The target is a glycosyl hydrolase family 36 C-terminal domain-containing protein from a Pseudomonadota bacterium.

Target sequence: MGSEVVIESRDKRVILYHPAYVPLTGSLVANGVKAVFAINHRSTKRRWLHYSGIPSNVSGYPVLKSSTLKSVTFMTRNIETGTVHIRRNDEKADIYTMNLNNENIRTENGLNIFLDAGDDLKVFTETSSGFDYPIAVLEIYELQD

Starting minibinder: MSPLEQIAELSKERNEVQAQMKKAGGRDTPAYKKLKERAYAINARMHELRKEDAALQAAKKSQ

The two are predicted to dock like this:
Amino acid sequence: MGSEVVIESRDKRVILYHPAYVPLTGSLVANGVKAVFAINHRSTKRRWLHYSGIPSNVSGYPVLKSSTLKSVTFMTRNIETGTVHIRRNDEKADIYTMNLNNENIRTENGLNIFLDAGDDLKVFTETSSGFDYPIAVLEIYELQD
Amino acid sequence: MSPLEQIAELSKERNEVQAQMKKAGGRDTPAYKKLKERAYAINARMHELRKEDAALQAAKKSQ
């Protein structure tokens, strides 16, 4: 029961996968799946970033299968001091914490943090005065069977 | 042993645990669940060690 989206041009047909053409399909990237958390304005001093337009404390990124969190990149449009908290499910303890000290971008690689299917990833920020248009990108490598 | 060296050892153990989870059969088995709990415990320990390393690096910059 699903629907199939077919885009046809002359002499060629592109089949977008049903059912559900569900855009989980981007997982063949060299750097793994990227979960993006952001807001489109200046944050308050304490703020849950949004995943897919929803505050991540309400609905975060659902981990699809056993995987590894490999890297976190955080960027803000202003030089700022603060903390980026990566959390799992409804837990108050961070699985990873990134500190910015008068920076506007920071990347941490090589994290090797275990995630399992059904984990709900969330991003909370704390800042001295606010992050402008902050974005956090979590790079997640799914296990190969 | 430094925090970074301890993280490297835990990371190796975490990889072994994850490999064993793959062999444990279904996700609802007691064996899988026990391995999963160990993997999360490793996460928590590495997180504490990352905080310790960050404090050491901050102290070095204060000199």

All structures and binding outcomes here are computed by a model rather than measured.

The first step mutates the binder from N to D at position 15 and E to R at position 16, and computed binding goes up. Both sit in helix 1. D15 keeps the hydrogen bond to target N112, while position 16 has no steady contact before or after. The binder's loop residue R27 gains a hydrogen bond to the backbone of target A117, but neither mutation can be credited alone. This design becomes the reference, the one to build on and compare against.

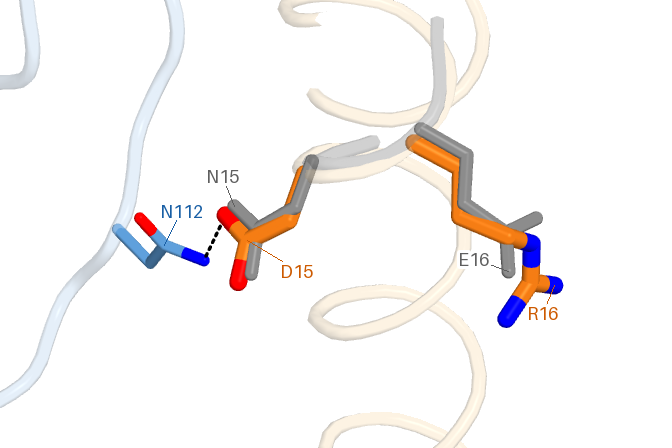
N to D at position 15 and E to R at position 16 with target N112, showing old side chains in gray, new ones in orange and the target in blue. Each close-up shows one of several predicted models, with close polar atoms joined by dashes; the text follows the consensus of the predictions, so the two can differ.

Changing R to E at position 14 and Y to H at position 40 is predicted to impair binding. R14 hydrogen-bonds to target T68 and the backbone of S67 and N112, whereas E14 only rests against N112. In helix 2, H40 still lies against target R88 and F114 but loses the tyrosine's hydrogen bond to D119. Either loss could matter, and the reference stays.

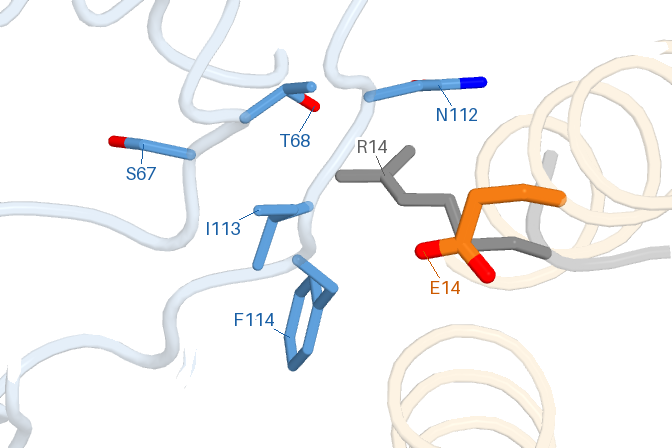
R to E at position 14, with target S67, T68 and N112 to F114.

With Q to L at position 18, R to K at position 38 and Y to R at position 40, predicted affinity is far lower. The model cannot place this variant reliably, so only the old contacts offer clues. Q18 touches target L143, and position 38 has no steady partner. An arginine replacing Y40 may be repelled by target R88.

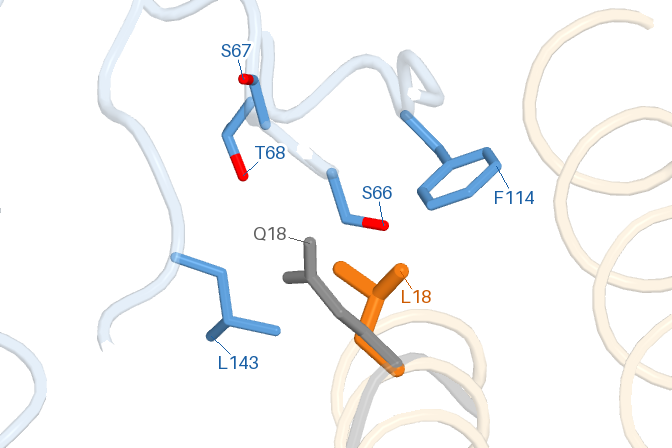
Q to L at position 18, overlaid on the reference pose near target S66, T68, F114 and L143.

Next come H to Q at position 47 and R to M at position 50, and the modelled interaction gets much weaker. In the reference, H47 lies along target D94 to T97, while R50 leans on target Y96 and hydrogen-bonds to the L111 backbone. A methionine side chain cannot donate that bond, a plausible cost, though the new arrangement is uncertain.

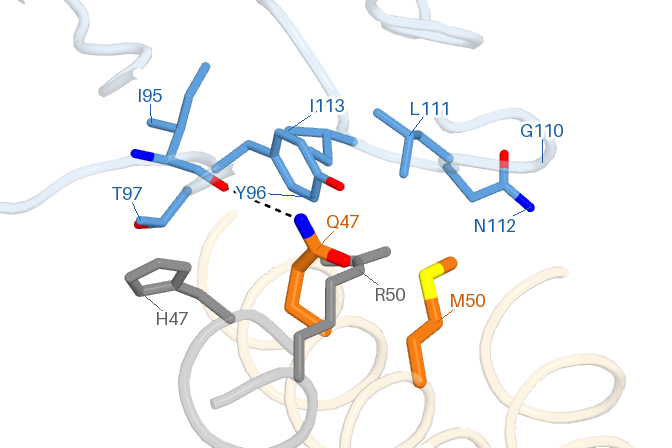
H to Q at position 47 and R to M at position 50, with target I95, Y96, T97 and L111.

The predicted effect of R to N at position 14 with N to Y at position 43 is strongly negative. N43 fits against target I113 and F114 and hydrogen-bonds to the F114 backbone, a close approach that may leave no room for a ring. The shorter N14 may also lose contacts, but no dependable structure emerges to check either idea.

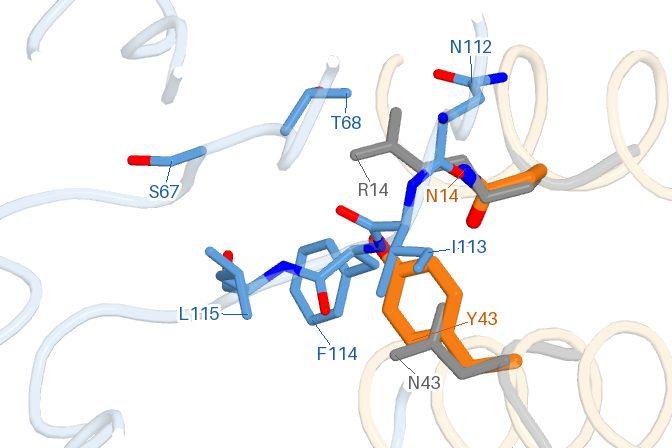
R to N at position 14 and N to Y at position 43, overlaid on the reference pose near target T68 and N112 to F114.

Mutating R to V at position 27, Y to H at position 32 and R to W at position 50 sends computed binding sharply down. All three original residues make polar contacts: R27 a salt bridge with target D116, Y32 hydrogen bonds with target S66 and D116, and R50 its bond to target L111. The replacements probably disrupt these, although their placement is unresolved.

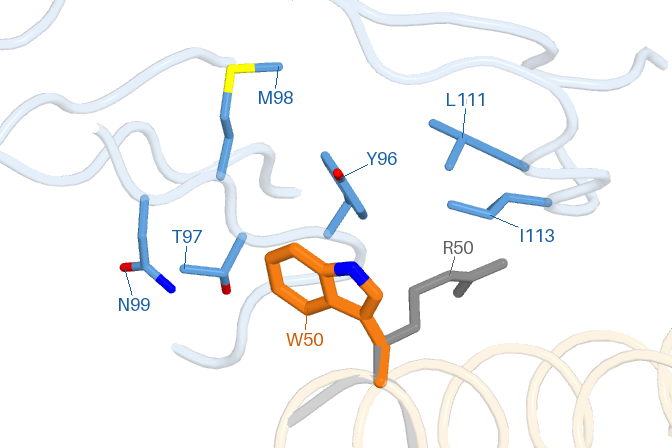
R to W at position 50, overlaid on the reference pose near target Y96, N99 and L111.

The next step combines I to V at position 7, K to L at position 22 and K to L at position 51. Predicted affinity is higher. L22 keeps only the lysine's contact with target L143, a suitably nonpolar partner. L51 grazes target T97, and V7 makes no steady contact. Elsewhere, binder Q18 gains a hydrogen bond to target S66, and binder H47 gains bonds to target T97 and the D94 backbone, while binder R14 and Y32 give up some hydrogen bonding. The benefit may therefore be partly indirect. All three mutations enter the reference.

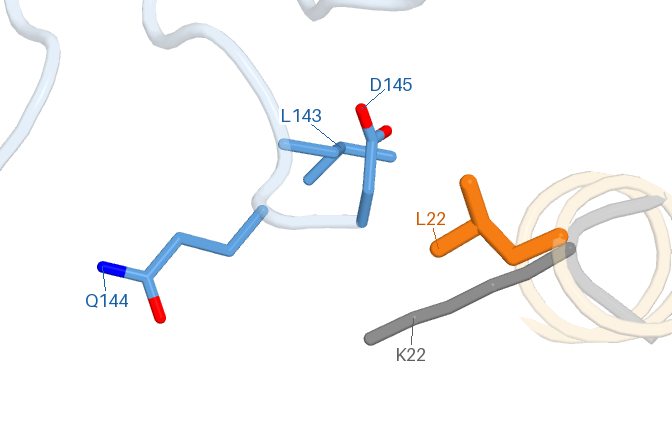
K to L at position 22, with target L143, Q144 and D145.

The modelled interaction gets far weaker with D to Y at position 15, Y to F at position 40 and L to M at position 51. Phenylalanine lacks the hydroxyl that links Y40 to target D119, and a bulky Y15 may disturb the bond to target N112. Without a trustworthy model of the complex, both remain inferences.

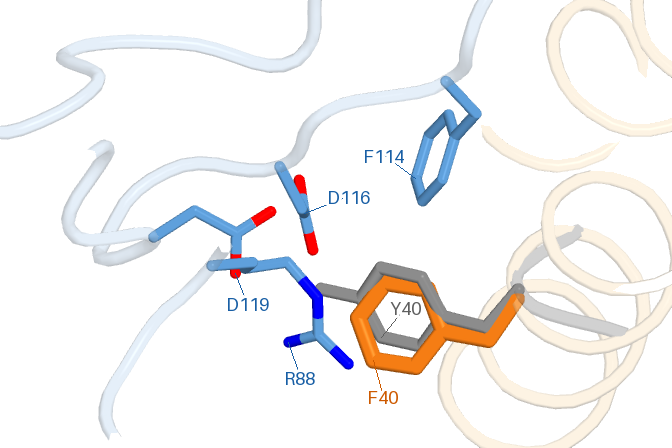
Y to F at position 40, overlaid on the reference pose near target R88, F114 and D119.

Together, D to L at position 15, K to L at position 36 and D to E at position 53 are predicted to impair binding severely. The new geometry is unclear, but leucine can reproduce neither the hydrogen bond from D15 to target N112 nor the salt bridge from K36 to target D116. D53 has no steady contact to lose.

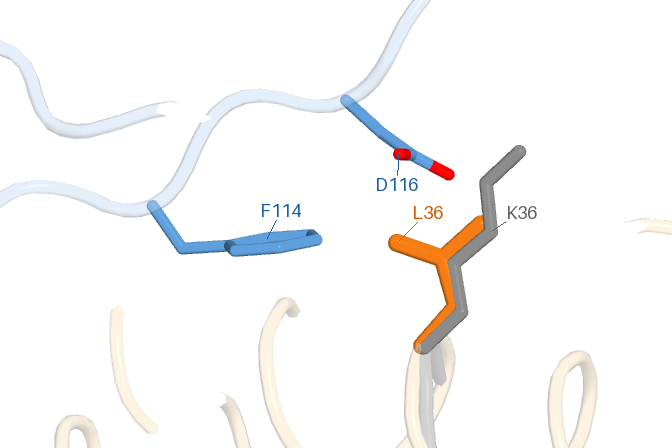
K to L at position 36, overlaid on the reference pose near target F114 and D116.

After M to F at position 21 and H to F at position 47, computed binding drops steeply. The flexible M21 nestles against target F114, where a rigid ring may fit poorly. F47 cannot make the histidine's hydrogen bonds to target D94 and T97. The model leaves the variant's position in doubt.

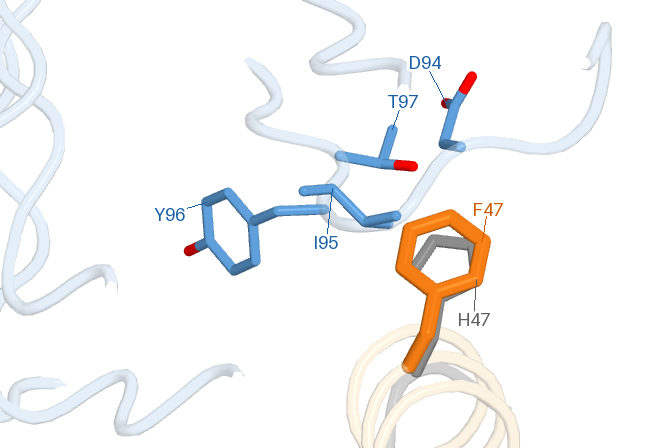
H to F at position 47, overlaid on the reference pose near target D94 to T97.

Pairing Q to K at position 18 with H to L at position 47 makes predicted affinity much lower. In the reference, Q18 hydrogen-bonds to target S66, T68 and the S67 backbone. Its amide can both donate and accept, whereas lysine only donates and the leucine at 47 does neither. Lost polar contacts are a reasonable guess, with no reliable structure to confirm it.

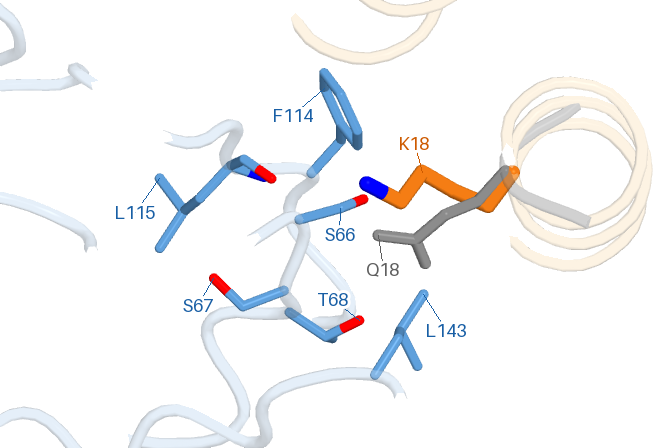
Q to K at position 18, overlaid on the reference pose near target S66 to T68, F114 and L143.

For S to P at position 11 with Y to M at position 40, the predicted effect is large and negative. S11 bonds to target N112 through both side chain and backbone, and proline removes the hydroxyl and may bend helix 1. M40 lacks the ring and hydroxyl that meet target R88, F114 and D119. How this variant would sit is uncertain.

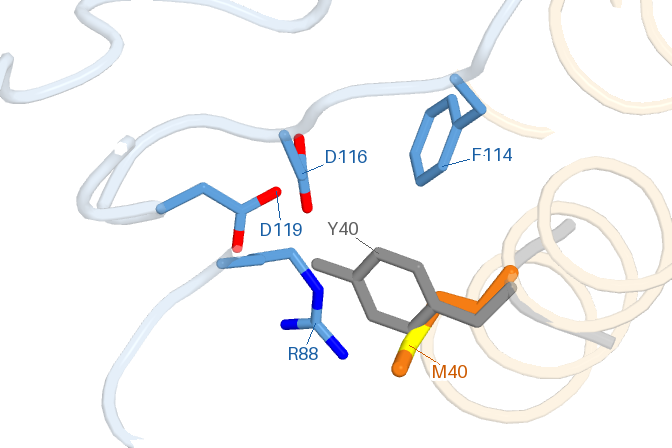
Y to M at position 40, overlaid on the reference pose near target R88, F114 and D119.

Changing R to L at position 14, A to L at position 39 and Q to D at position 57 leaves computed binding about the same. L14 loses the arginine's hydrogen bonds and only brushes target N112. L39 keeps the contact with target F114, and position 57 remains without a steady partner. Binder Y32 regains its bond to target S66 as Q18 loses its own. The bonds of R14 thus seem dispensable, unless the other mutations compensate. The reference is unchanged.

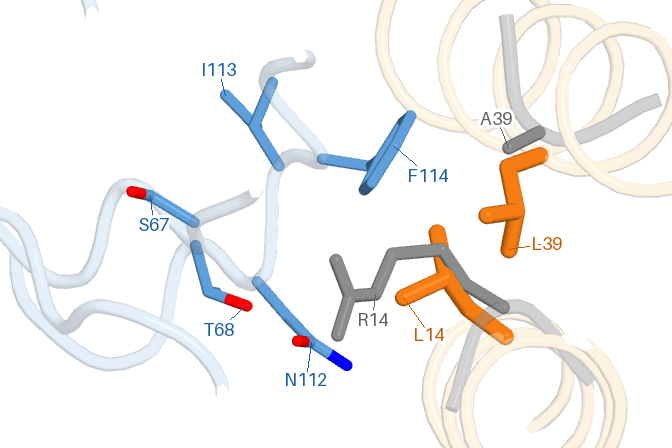
R to L at position 14 and A to L at position 39, with target T68, N112 and F114.

With R to M at position 14 and H to N at position 47, the modelled interaction gets stronger. M14 lies against target N112 and F114 without hydrogen bonds, suggesting that packing suffices here. N47 leaves target D94 but stays against I95 and Y96, and bonds to both the backbone and side chain of T97. A short amide may suit this strand better than the Q, F or L tried earlier, though none was tested alone. Both mutations join the reference.

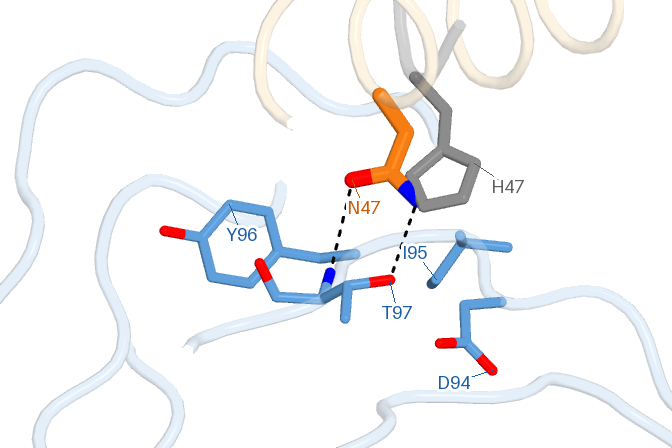
H to N at position 47, with target D94 to T97.

A step with L to V at position 22, R to Y at position 27 and A to R at position 39 gives far lower predicted affinity. V22 loses the leucine's contacts, now with target Q144 and D145, and Y27 loses the links to target D116 and A117. R39 still touches target F114, but binder M21 no longer does. The cost appears spread over several contacts.

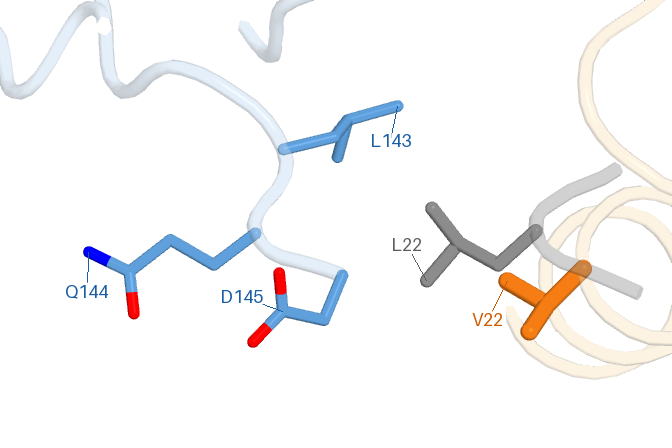
L to V at position 22, with target L143, Q144 and D145.

Mutating A to I at position 39 and Y to R at position 40 brings computed binding down. I39 stays against target F114. R40 loses target F114 and D119 and puts its positive charge beside target R88, which probably repels it. Binder M14 also loses its packing, and neither mutation is kept.

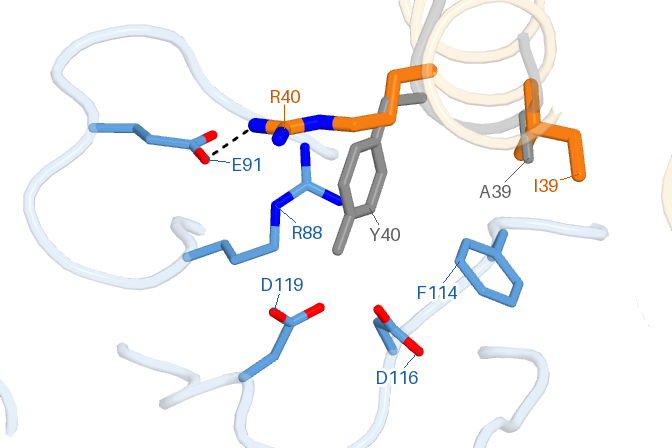
Y to R at position 40 and A to I at position 39, with target R88, F114 and D119.

The best design carries V7, M14, D15, R16, L22, N47 and L51. Its interface is modelled with confidence, and its predicted affinity is far higher than at the start.

Final sequence: MSPLEQVAELSKEMDRVQAQMLKAGGRDTPAYKKLKERAYAINARMNELRLEDAALQAAKKSQ

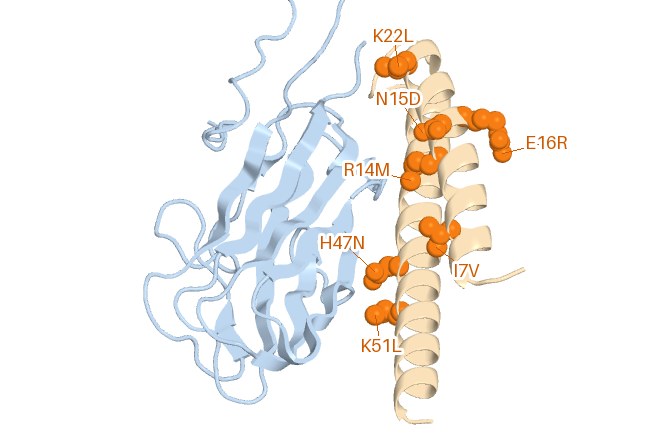
The final complex, with the target pale blue, the binder pale orange and side chains that differ from the start as orange spheres.

The predictions favor a binder that surrounds target F114 with M14, M21, A39, Y40 and N43, and borders that patch with polar partners. These are S11 and D15 for target N112, Q18 for target T68, R27, Y32 and K36 for target D116, and the Y40 hydroxyl for target D119. They also favor side chains that hydrogen-bond to the target's backbone: short amides at 43 and 47 and arginine at 50. Leucine suits the edges at 22 and 51.

Because mutations always came in groups, individual preferences remain inferences. Positions 14 and 39 appear to tolerate some nonpolar alternatives. The predictions argue against replacing Y40, placing positive charge beside target R88, removing the positive charges around target D116, or trading the hydrogen-bonding residues at 11, 15, 43, 47 and 50 for bulky or nonpolar ones.